Side-chain swaps in a minibinder for a Prevotella DUF3256 protein

The target was a DUF3256 family protein from an unclassified Prevotella.

Target sequence: MKKLICFVALAFMMTININAQRKMAALFKEMPDSILSVLTKNNRLDMIDFMDAKMKAQVTNLLEGKSEMTMLSDDSLKIKMSDVMSIKMMVVDAKEEYDSCKQVVCMISTYTIPSTGDYESIVNYYSVKWHPLENPNLVVPLAPVPTSFKHDEKVMSTKPVY

Starting minibinder: MSDKKKFKMSEPGKKAFTELLEMAGDDIEAQKTAVRQILAGYAENISESLFEELFEVVKEFIEKHGIDSQLEAFEEVVEEVKKLQ

The predicted pose of the binder on its target:
């Protein structure tokens, strides 16, 4: 009886740690469709399942094109939405609570002209309940991030990420 | 107070907008999906009813005026959404 109680306690603690390590995937499963409207919820669940199975995480999206999740970690993901559009998401720490949590989601949408490499990146923030946030107070101020490039002008623009 | 500059899409943004609308073709629900995707990148999400009203503006230009007019209408929608936020 005493040994069984210790085993159950250890199993419970291991389960809690495992769940905490998969925060990005859990958030992505519960994300409203409207944020990435080209993907269905089934598309998003399939991408995660394919990544877990170490398969190519490619789906046919609502526009009948191919979209692929190319990276999934405990706190970040990357998706190639199409040849001209990609998404990166990251869970980052905040100094204050947003929807009762001191973590927020940073989403970077990048549009690219494949023939020239010109791009524009747009940064949006969300609470863990996917409510939009403006300029959340982050624990680690992110360094300026390149937000655009134009090959003909040889200009790179940067913005601080809040 | 930011700069008083009116919203204009970058060339990469225009490319993404036109590619998604080309993928959508004539299917109205696919066109809504494409517009919603690009709008979500530039502005905060809006209610479904407000989106439907704003989409009718973009749809009229899609059907009658060609890609350049569609883009201009979309830029006006983004501007109006930003004012409401």
């Amino acid at each position: 009886m005493k040994k069984l109680i210790c085993f159950v306690a250890l199993a419970f603690m291991m389960t809690i740690n495992i769940n905490a390590q998969r925060k990005m995937a859990a958030l992505f499963k519960e994300m409203p469709d409207s944020i990435l409207s080209v993907l269905t919820k089934n598309n998003r669940l399939d991408m995660i399942d394919f990544m877990d199975a170490k398969m190519k995480a490619q789906v046919t999206n609502l526009l009948e094109g191919k979209s692929e999740m190319t990276m999934l970690s405990d706190d970040s993901l990357k998706i190639k939405m199409s040849d001209v559009m990609s998404i990166k998401m990251m869970v980052v720490d905040a100094k204050e609570e947003y929807d009762s949590c001191k973590q927020v989601v940073c989403m970077i949408s990048t549009y690219t002209i494949p023939s020239t490499g010109d791009y524009e990146s747009i940064v949006n923030y969300y609470s863990v309940k996917w409510h939009p946030l403006e300029n959340p107070n982050l624990v680690v101020p992110l360094a300026p991030v390149p937000t655009s490039f134009k090959h003909d002008e040889k200009v790179m623009s940067t913005k601080p990420v809040y | 107070m930011s700069d008083k500059k009116k919203f204009k899409m970058s060339e990469p943004g225009k490319k993404a907008f036109t590619e998604l609308l080309e993928m959508a073709g004539d299917d109205i629900e696919a066109q809504k999906t494409a517009v919603r995707q690009i709008l979500a990148g530039y502005a905060e999400n809006i209610s479904e009813s407000l989106f439907e009203e704003l989409f009718e503006v973009v749809k009229e230009f899609i059907e009658k005026h060609g890609i350049d007019s569609q883009l201009e209408a979309f830029e006006e929608v983004v501007e109006e959404v930003k004012k409401l936020q």

All structures here were computed, and every statement about binding rests on a prediction of the interface rather than a measurement.

The first mutant changed the binder's Pro12 to Arg and Glu44 to Asp. Pro12, in the first helix, had nestled against target Tyr111, Thr112, Ile113, Asp118 and Tyr119, while Glu44, in a loop, had rested on target Pro132. The pair was predicted to weaken binding greatly, and the model found no convincing placement for the binder. A long, charged arginine may fit poorly where a compact ring sat, though Asp44 could also have contributed.

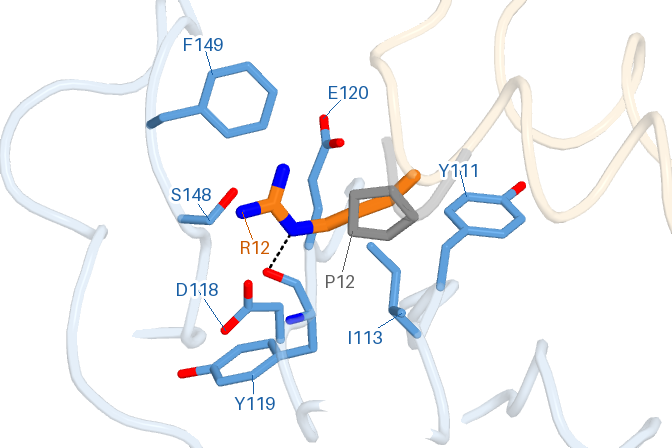
Binder Pro12 to Arg near target Tyr111, Ile113, Asp118 and Tyr119, with the old side chain gray, the new one orange and the target's residues blue. In every panel, a dashed line is a polar contact in that particular model; the description keeps to bonds found in a majority of the models.

The next swaps were Thr33 to Val and Ile62 to Thr. In the binder's second helix, Thr33 had touched target Ser37, Val38, Leu62 and Leu63 and made a backbone hydrogen bond to Ser37. Ile62, in the third helix, had no lasting contact with the target. This mutant was predicted to bind more tightly and became the parent sequence, the base for further swaps. Val33 kept the same contacts, and Thr62 stayed off the interface. Nearby, binder Leu20 moved from target Leu63 to Met85, and binder Ala40 met target Ile35. Valine replaces threonine's hydroxyl with a methyl, which plausibly suits this greasy patch, although neither swap was tested alone.

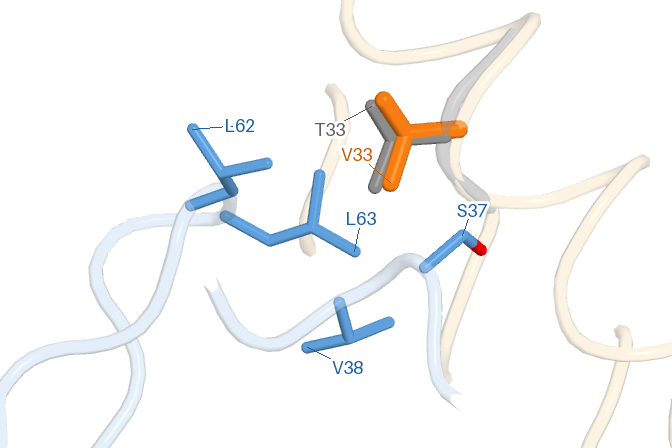
Binder Thr33 to Val beside target Ser37, Val38, Leu62 and Leu63.

Ser10 to Asp was then paired with Arg36 to Glu. The binder's Ser10, in a loop, had hydrogen-bonded to target Glu120, and Arg36 had only brushed target Ser37. By the model, the mutant was far less likely to bind, and it had no reliable pose. Aspartate would replace a hydrogen-bond donor with a negative charge beside Glu120, so repulsion is a reasonable suspect.

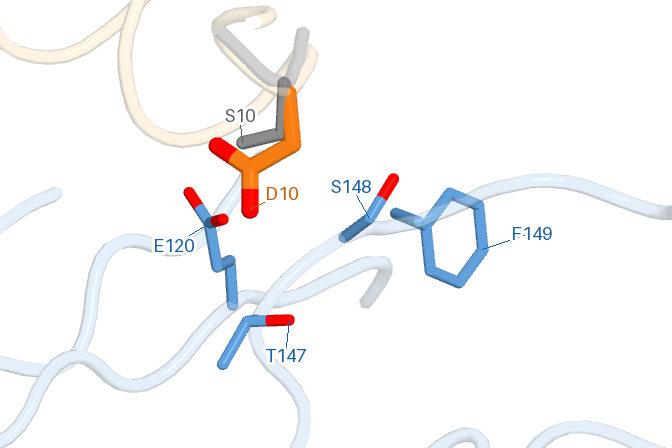
Binder Ser10 to Asp near target Glu120, with the mutant laid onto the parent's pose.

Another mutant combined Pro12 to Trp, Ile38 to Arg and Glu44 to Ser. Pro12 had occupied its site by target Tyr111, now also reaching Phe149. Ile38 had grazed Tyr111, and Glu44 had lain loosely near target Val123 and Asn124. Predicted binding diminished sharply, and the binder's position became uncertain. Tryptophan may be too bulky for the proline's site, but the other swaps could share the blame.

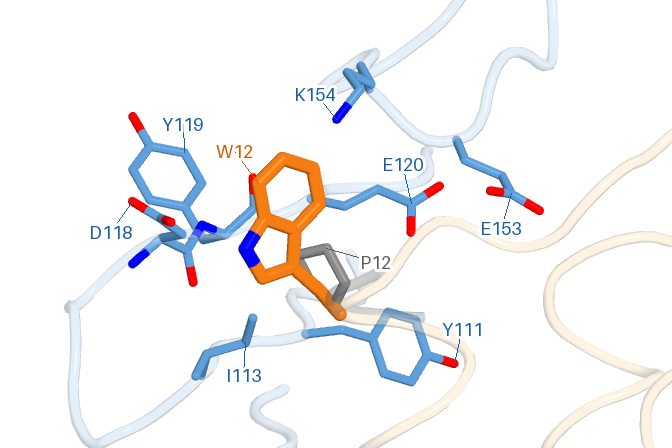
Binder Pro12 to Trp among target Tyr111, Ile113, Asp118, Tyr119 and Glu120.

Next came Ala30 to Leu, Glu44 to Asn and Glu56 to Lys. Ala30, in the second helix, had hardly reached target Leu63. Glu44 had skimmed target Val123, Asn124, Leu133 and Glu134, and Glu56 had made no steady contact. The swaps were predicted to strengthen binding, and all three were carried into the new parent sequence. Leu30 now leaned on Leu63, and Asn44 hydrogen-bonded to Asn124 and the backbone of Val123. Lys56 remained off the interface, while binder Ile38 settled against target Tyr111. The added hydrophobic contact and the short amide, which can donate hydrogen bonds as glutamate cannot, may both have helped.

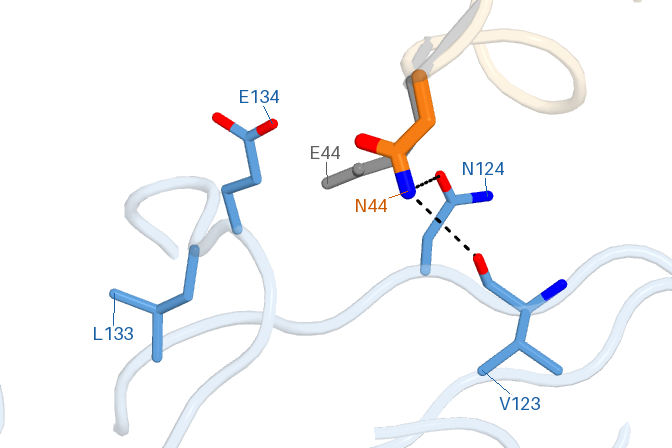
Binder Glu44 to Asn beside target Val123, Asn124, Leu133 and Glu134.

Leu30 to Val was tried with Tyr42 to Trp. Leu30 had rested on target Leu63, while Tyr42, in the second helix, had lain against target Tyr111 and Ile122 and hydrogen-bonded to Glu120. The model expected weaker binding. Val30 only grazed Leu62 and Leu63. Trp42 kept the packing but lacked the bond to Glu120, and binder Asn44 lost its bond to Val123. Shorter reach at position 30 and the missing hydroxyl at 42 were both plausible costs.

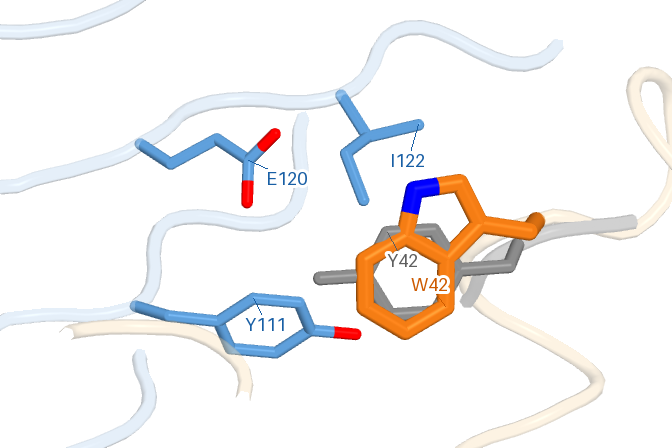
Binder Tyr42 to Trp beside target Tyr111, Glu120 and Ile122.

The following mutant changed Ala16 to Gly and Tyr42 to Val. Both old residues had touched target Tyr111, with Tyr42 also engaging Ile122 and Glu120. It was predicted to bind much more weakly. Gly16 made only glancing contact with Val84 and Tyr111, Val42 scarcely reached Ile122, and binder Asn44 again let go of Val123. The smaller residues probably left Tyr111 poorly covered, and glycine also tends to loosen a helix.

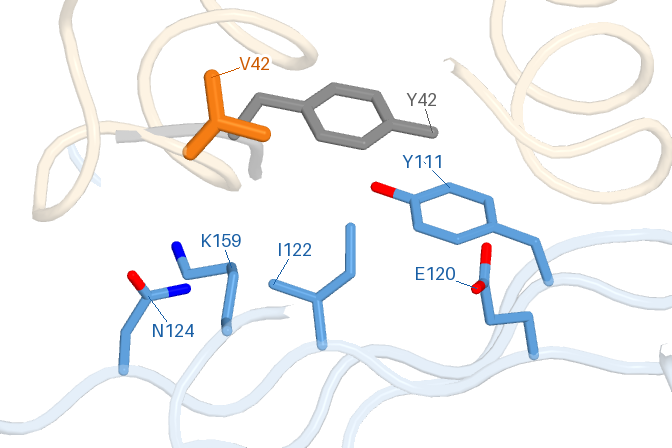
Binder Tyr42 to Val near target Tyr111, Glu120, Ile122 and Asn124.

Gly13 to Met, Met23 to Lys and Ala40 to Leu went in together. Gly13 had sat lightly by target Tyr111 and Glu120, Met23 against Leu63, and Ala40 against Ile35. The predicted result was a large loss of binding. Met13 pressed on Tyr111, which lost its packing with binder Ile38 and Tyr42. Lys23 still met Leu63, and Leu40 touched Ser34 in place of Ile35. Methionine may have crowded its neighbors off Tyr111, while lysine put a charge beside a hydrophobic residue.

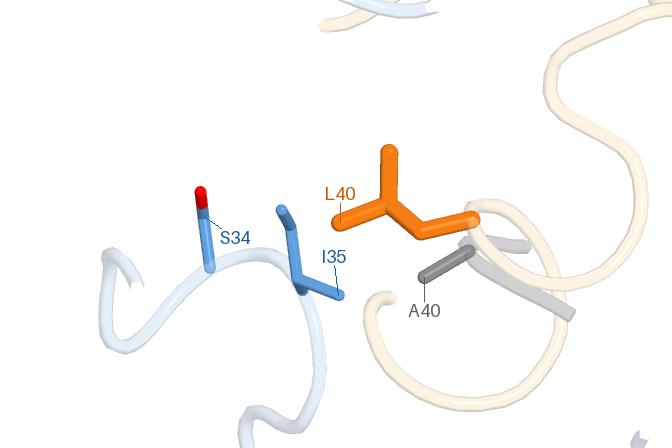
Binder Ala40 to Leu next to target Ser34 and Ile35.

The swaps Leu20 to Gly and Asn44 to Glu followed. Leu20, in the first helix, had contacted target Met85, and Asn44 had bonded to target Val123 and Asn124. This version was much less likely to bind, by the model, which could not place it with confidence. Earlier designs had held a pose with Glu44, so suspicion falls more on Gly20, which removed a hydrophobic side chain and may have destabilized the helix.

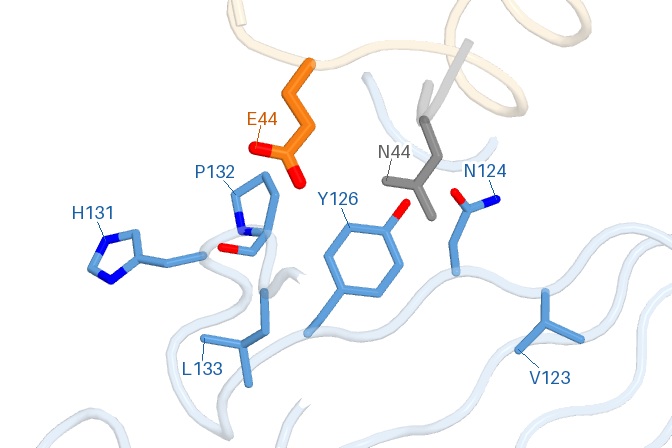
Binder Asn44 to Glu near target Val123, Asn124 and Pro132, with the mutant laid onto the parent's pose.

Another combination was Pro12 to Lys, Gly13 to Met and Val33 to Lys. Pro12 and Gly13 had sat at the target's Tyr111 site, and Val33 against target Ser37, Val38, Leu62 and Leu63. These swaps were predicted to diminish binding severely. The binder shifted, with Lys12 touching Ile113 and Glu120, Met13 meeting Tyr111, and Lys33 making no steady contact. Binder Ala16 also came off Tyr111. Long, charged side chains seem to have disturbed both ends of the interface at once.

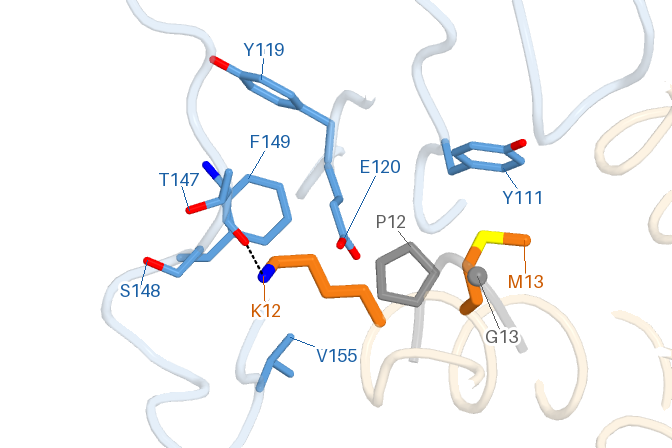
Binder Pro12 to Lys and Gly13 to Met near target Tyr111, Tyr119 and Glu120.

Then came Pro12 to Leu, Ala40 to Leu and Gly41 to Val. Pro12 had fitted against target Tyr111 and its neighbors, Ala40 had touched Ile35, and the backbone of Gly41 had hydrogen-bonded to Asn124. Binding was predicted to be far weaker, and no dependable pose emerged. All three swaps added hydrophobic bulk where small residues had approached the target closely, so crowding is a likely explanation.

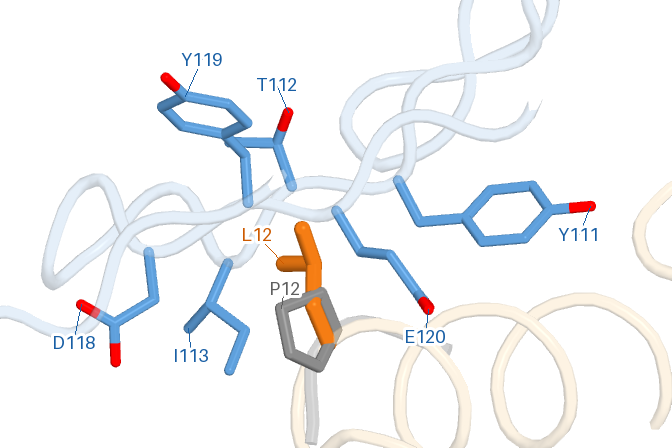
Binder Pro12 to Leu by target Tyr111, Thr112, Ile113, Asp118 and Tyr119, with the mutant laid onto the parent's pose.

Ile38 to Val was coupled with Ala40 to Arg. In the second helix, Ile38 had packed against target Tyr111 and Ala40 against target Ile35. The mutant was less likely to bind, according to the model. Val38, a carbon shorter, barely reached Tyr111, while Arg40 kept the contact with Ile35. Thinner packing on Tyr111 may account for the drop, as may a large charged residue beside the hydrophobic Ile35.

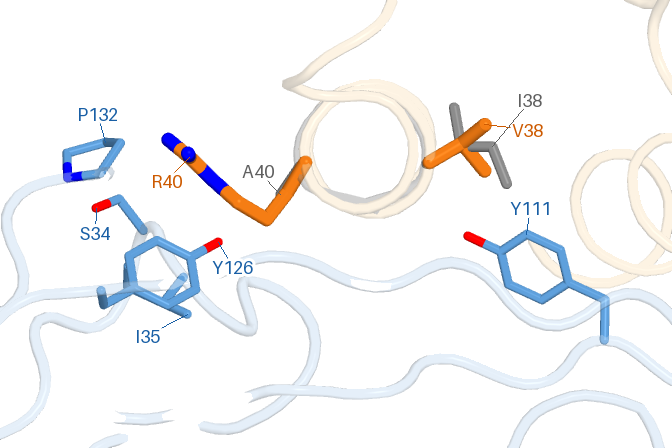
Binder Ala40 to Arg and Ile38 to Val near target Ser34, Ile35 and Tyr111.

The next mutant had Gly13 to Val and Leu30 to Ala. Gly13 had brushed target Tyr111 and Glu120, and Leu30 had lain on target Leu63. The pair was predicted to weaken binding. Ala30 hardly touched Leu63, and Val13 met Tyr111 while binder Ile38 and Tyr42 lost their packing there. The same trade had appeared in the first Met13 mutant, suggesting that a side chain at position 13 displaces more useful contacts.

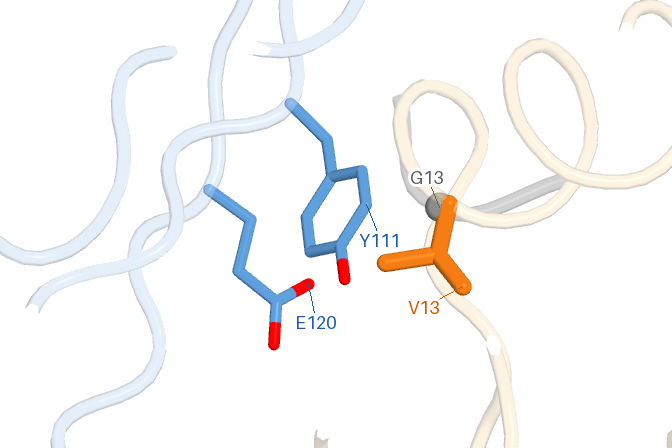
Binder Gly13 to Val beside target Tyr111 and Glu120.

Ala16 to Gly returned, alongside Glu19 to Phe and Gln37 to Arg. Ala16 had touched target Tyr111, and Glu19 had bonded to Ser82 and rested on Val84. Gln37 had sat against target Leu36, Val38 and Met85, hydrogen-bonding to the backbone of Ser37 and Val38. The model predicted a steep fall in binding and offered no trustworthy pose. Glutamine's amide can both donate and accept hydrogen bonds, a pattern arginine cannot copy. Phenylalanine could not keep the Ser82 bond either, so several losses may have compounded.

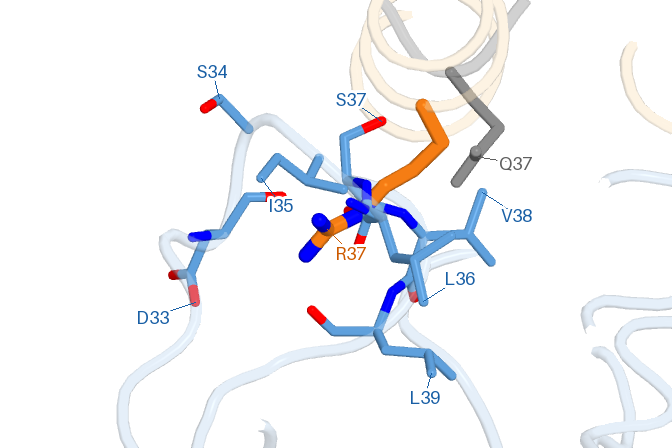
Binder Gln37 to Arg near target Leu36, Ser37 and Val38, with the mutant laid onto the parent's pose.

Leu20 to Ile was combined with Tyr42 to Val. Leu20 had touched target Met85, and Tyr42 had engaged target Tyr111, Ile122 and Glu120. Much weaker binding was predicted. Ile20 only skimmed Leu63 and Met85, and Val42 only grazed Ile122 and Asn124. The pose moved, drawing binder Pro12 away from Thr112 and Asp118. Both Val42 mutants had now fared very poorly, which points to a need for the aromatic ring.

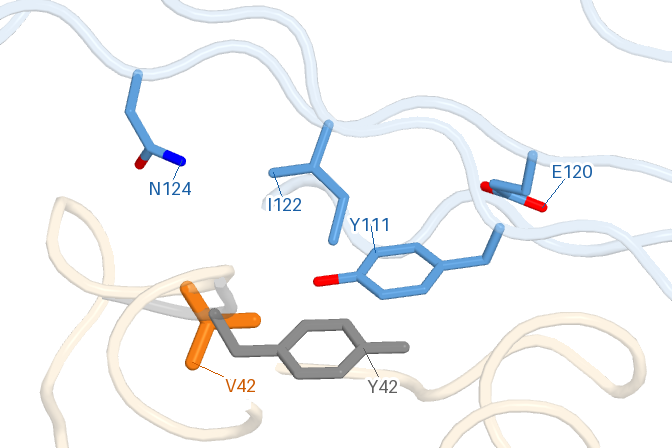
Binder Tyr42 to Val near target Tyr111, Glu120, Ile122 and Asn124.

A further mutant carried Val33 to Ile, Ala43 to Ile and Asn44 to Gln. Val33 had sat on the target's patch around Val38 and Leu63. In the binder's loop, Ala43 had brushed target Asn124, and Asn44 had bonded to Val123 and Asn124. Predicted binding was essentially unchanged, and the parent sequence was kept. Ile33 held its contacts except with Leu63, Ile43 gained one with Pro132, and Gln44 lost the hydrogen bonds. The new packing may have offset those losses.

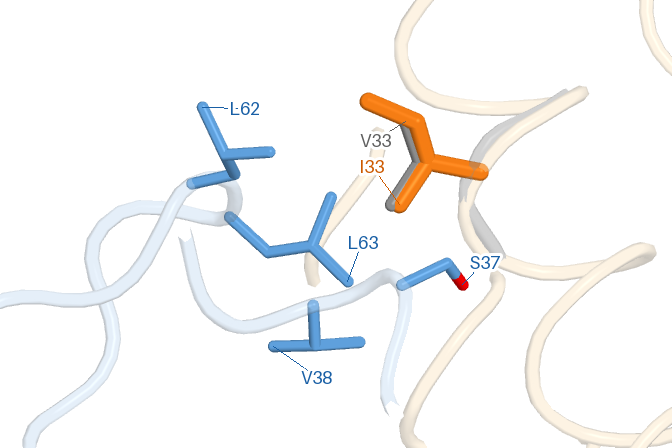
Binder Val33 to Ile beside target Ser37, Val38, Leu62 and Leu63.

The best design overall therefore carried Ala30 to Leu, Thr33 to Val, Glu44 to Asn, Glu56 to Lys and Ile62 to Thr. It was predicted to bind much more tightly than the starting minibinder, with a confidently modelled interface.

Final sequence: MSDKKKFKMSEPGKKAFTELLEMAGDDIELQKVAVRQILAGYANNISESLFEELFKVVKEFTEKHGIDSQLEAFEEVVEEVKKLQ

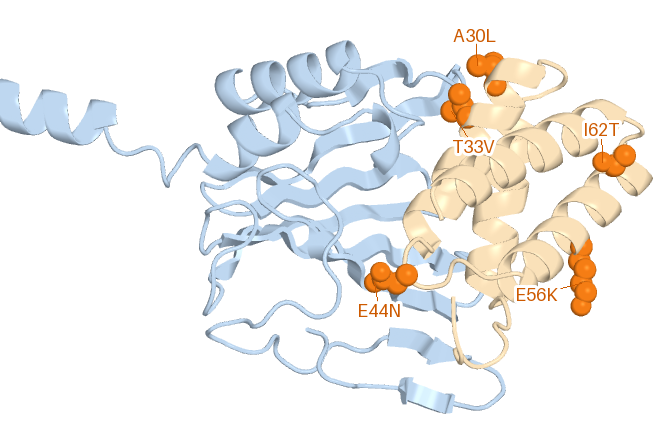
The whole final complex, with the target pale blue, the binder pale orange and the side chains that differ from the start as orange spheres.

Every mutant held several swaps, so preferences at single positions remain inferences. Around target Tyr111, the predictions favor a compact Pro12, an empty space at Gly13, a small Ala16, and hydrophobic cover from Ile38 and Tyr42. On the target's greasy surface of Val38, Leu62, Leu63 and Met85, they favor the binder's Leu20, Met23, Leu30 and Val33, with isoleucine apparently tolerated at 33.

The favored polar contacts are binder Ser10 and Tyr42 with target Glu120, binder Glu19 with target Ser82, and binder Gln37 with the backbone of target Ser37 and Val38. Binder Asn44 suits target Val123 and Asn124, though its bonds appear replaceable. The predictions argue against added bulk at binder positions 12, 13, 40 and 41, smaller residues at 16, 20, 30, 38 and 42, charges on the hydrophobic patch, and an acidic side chain facing target Glu120.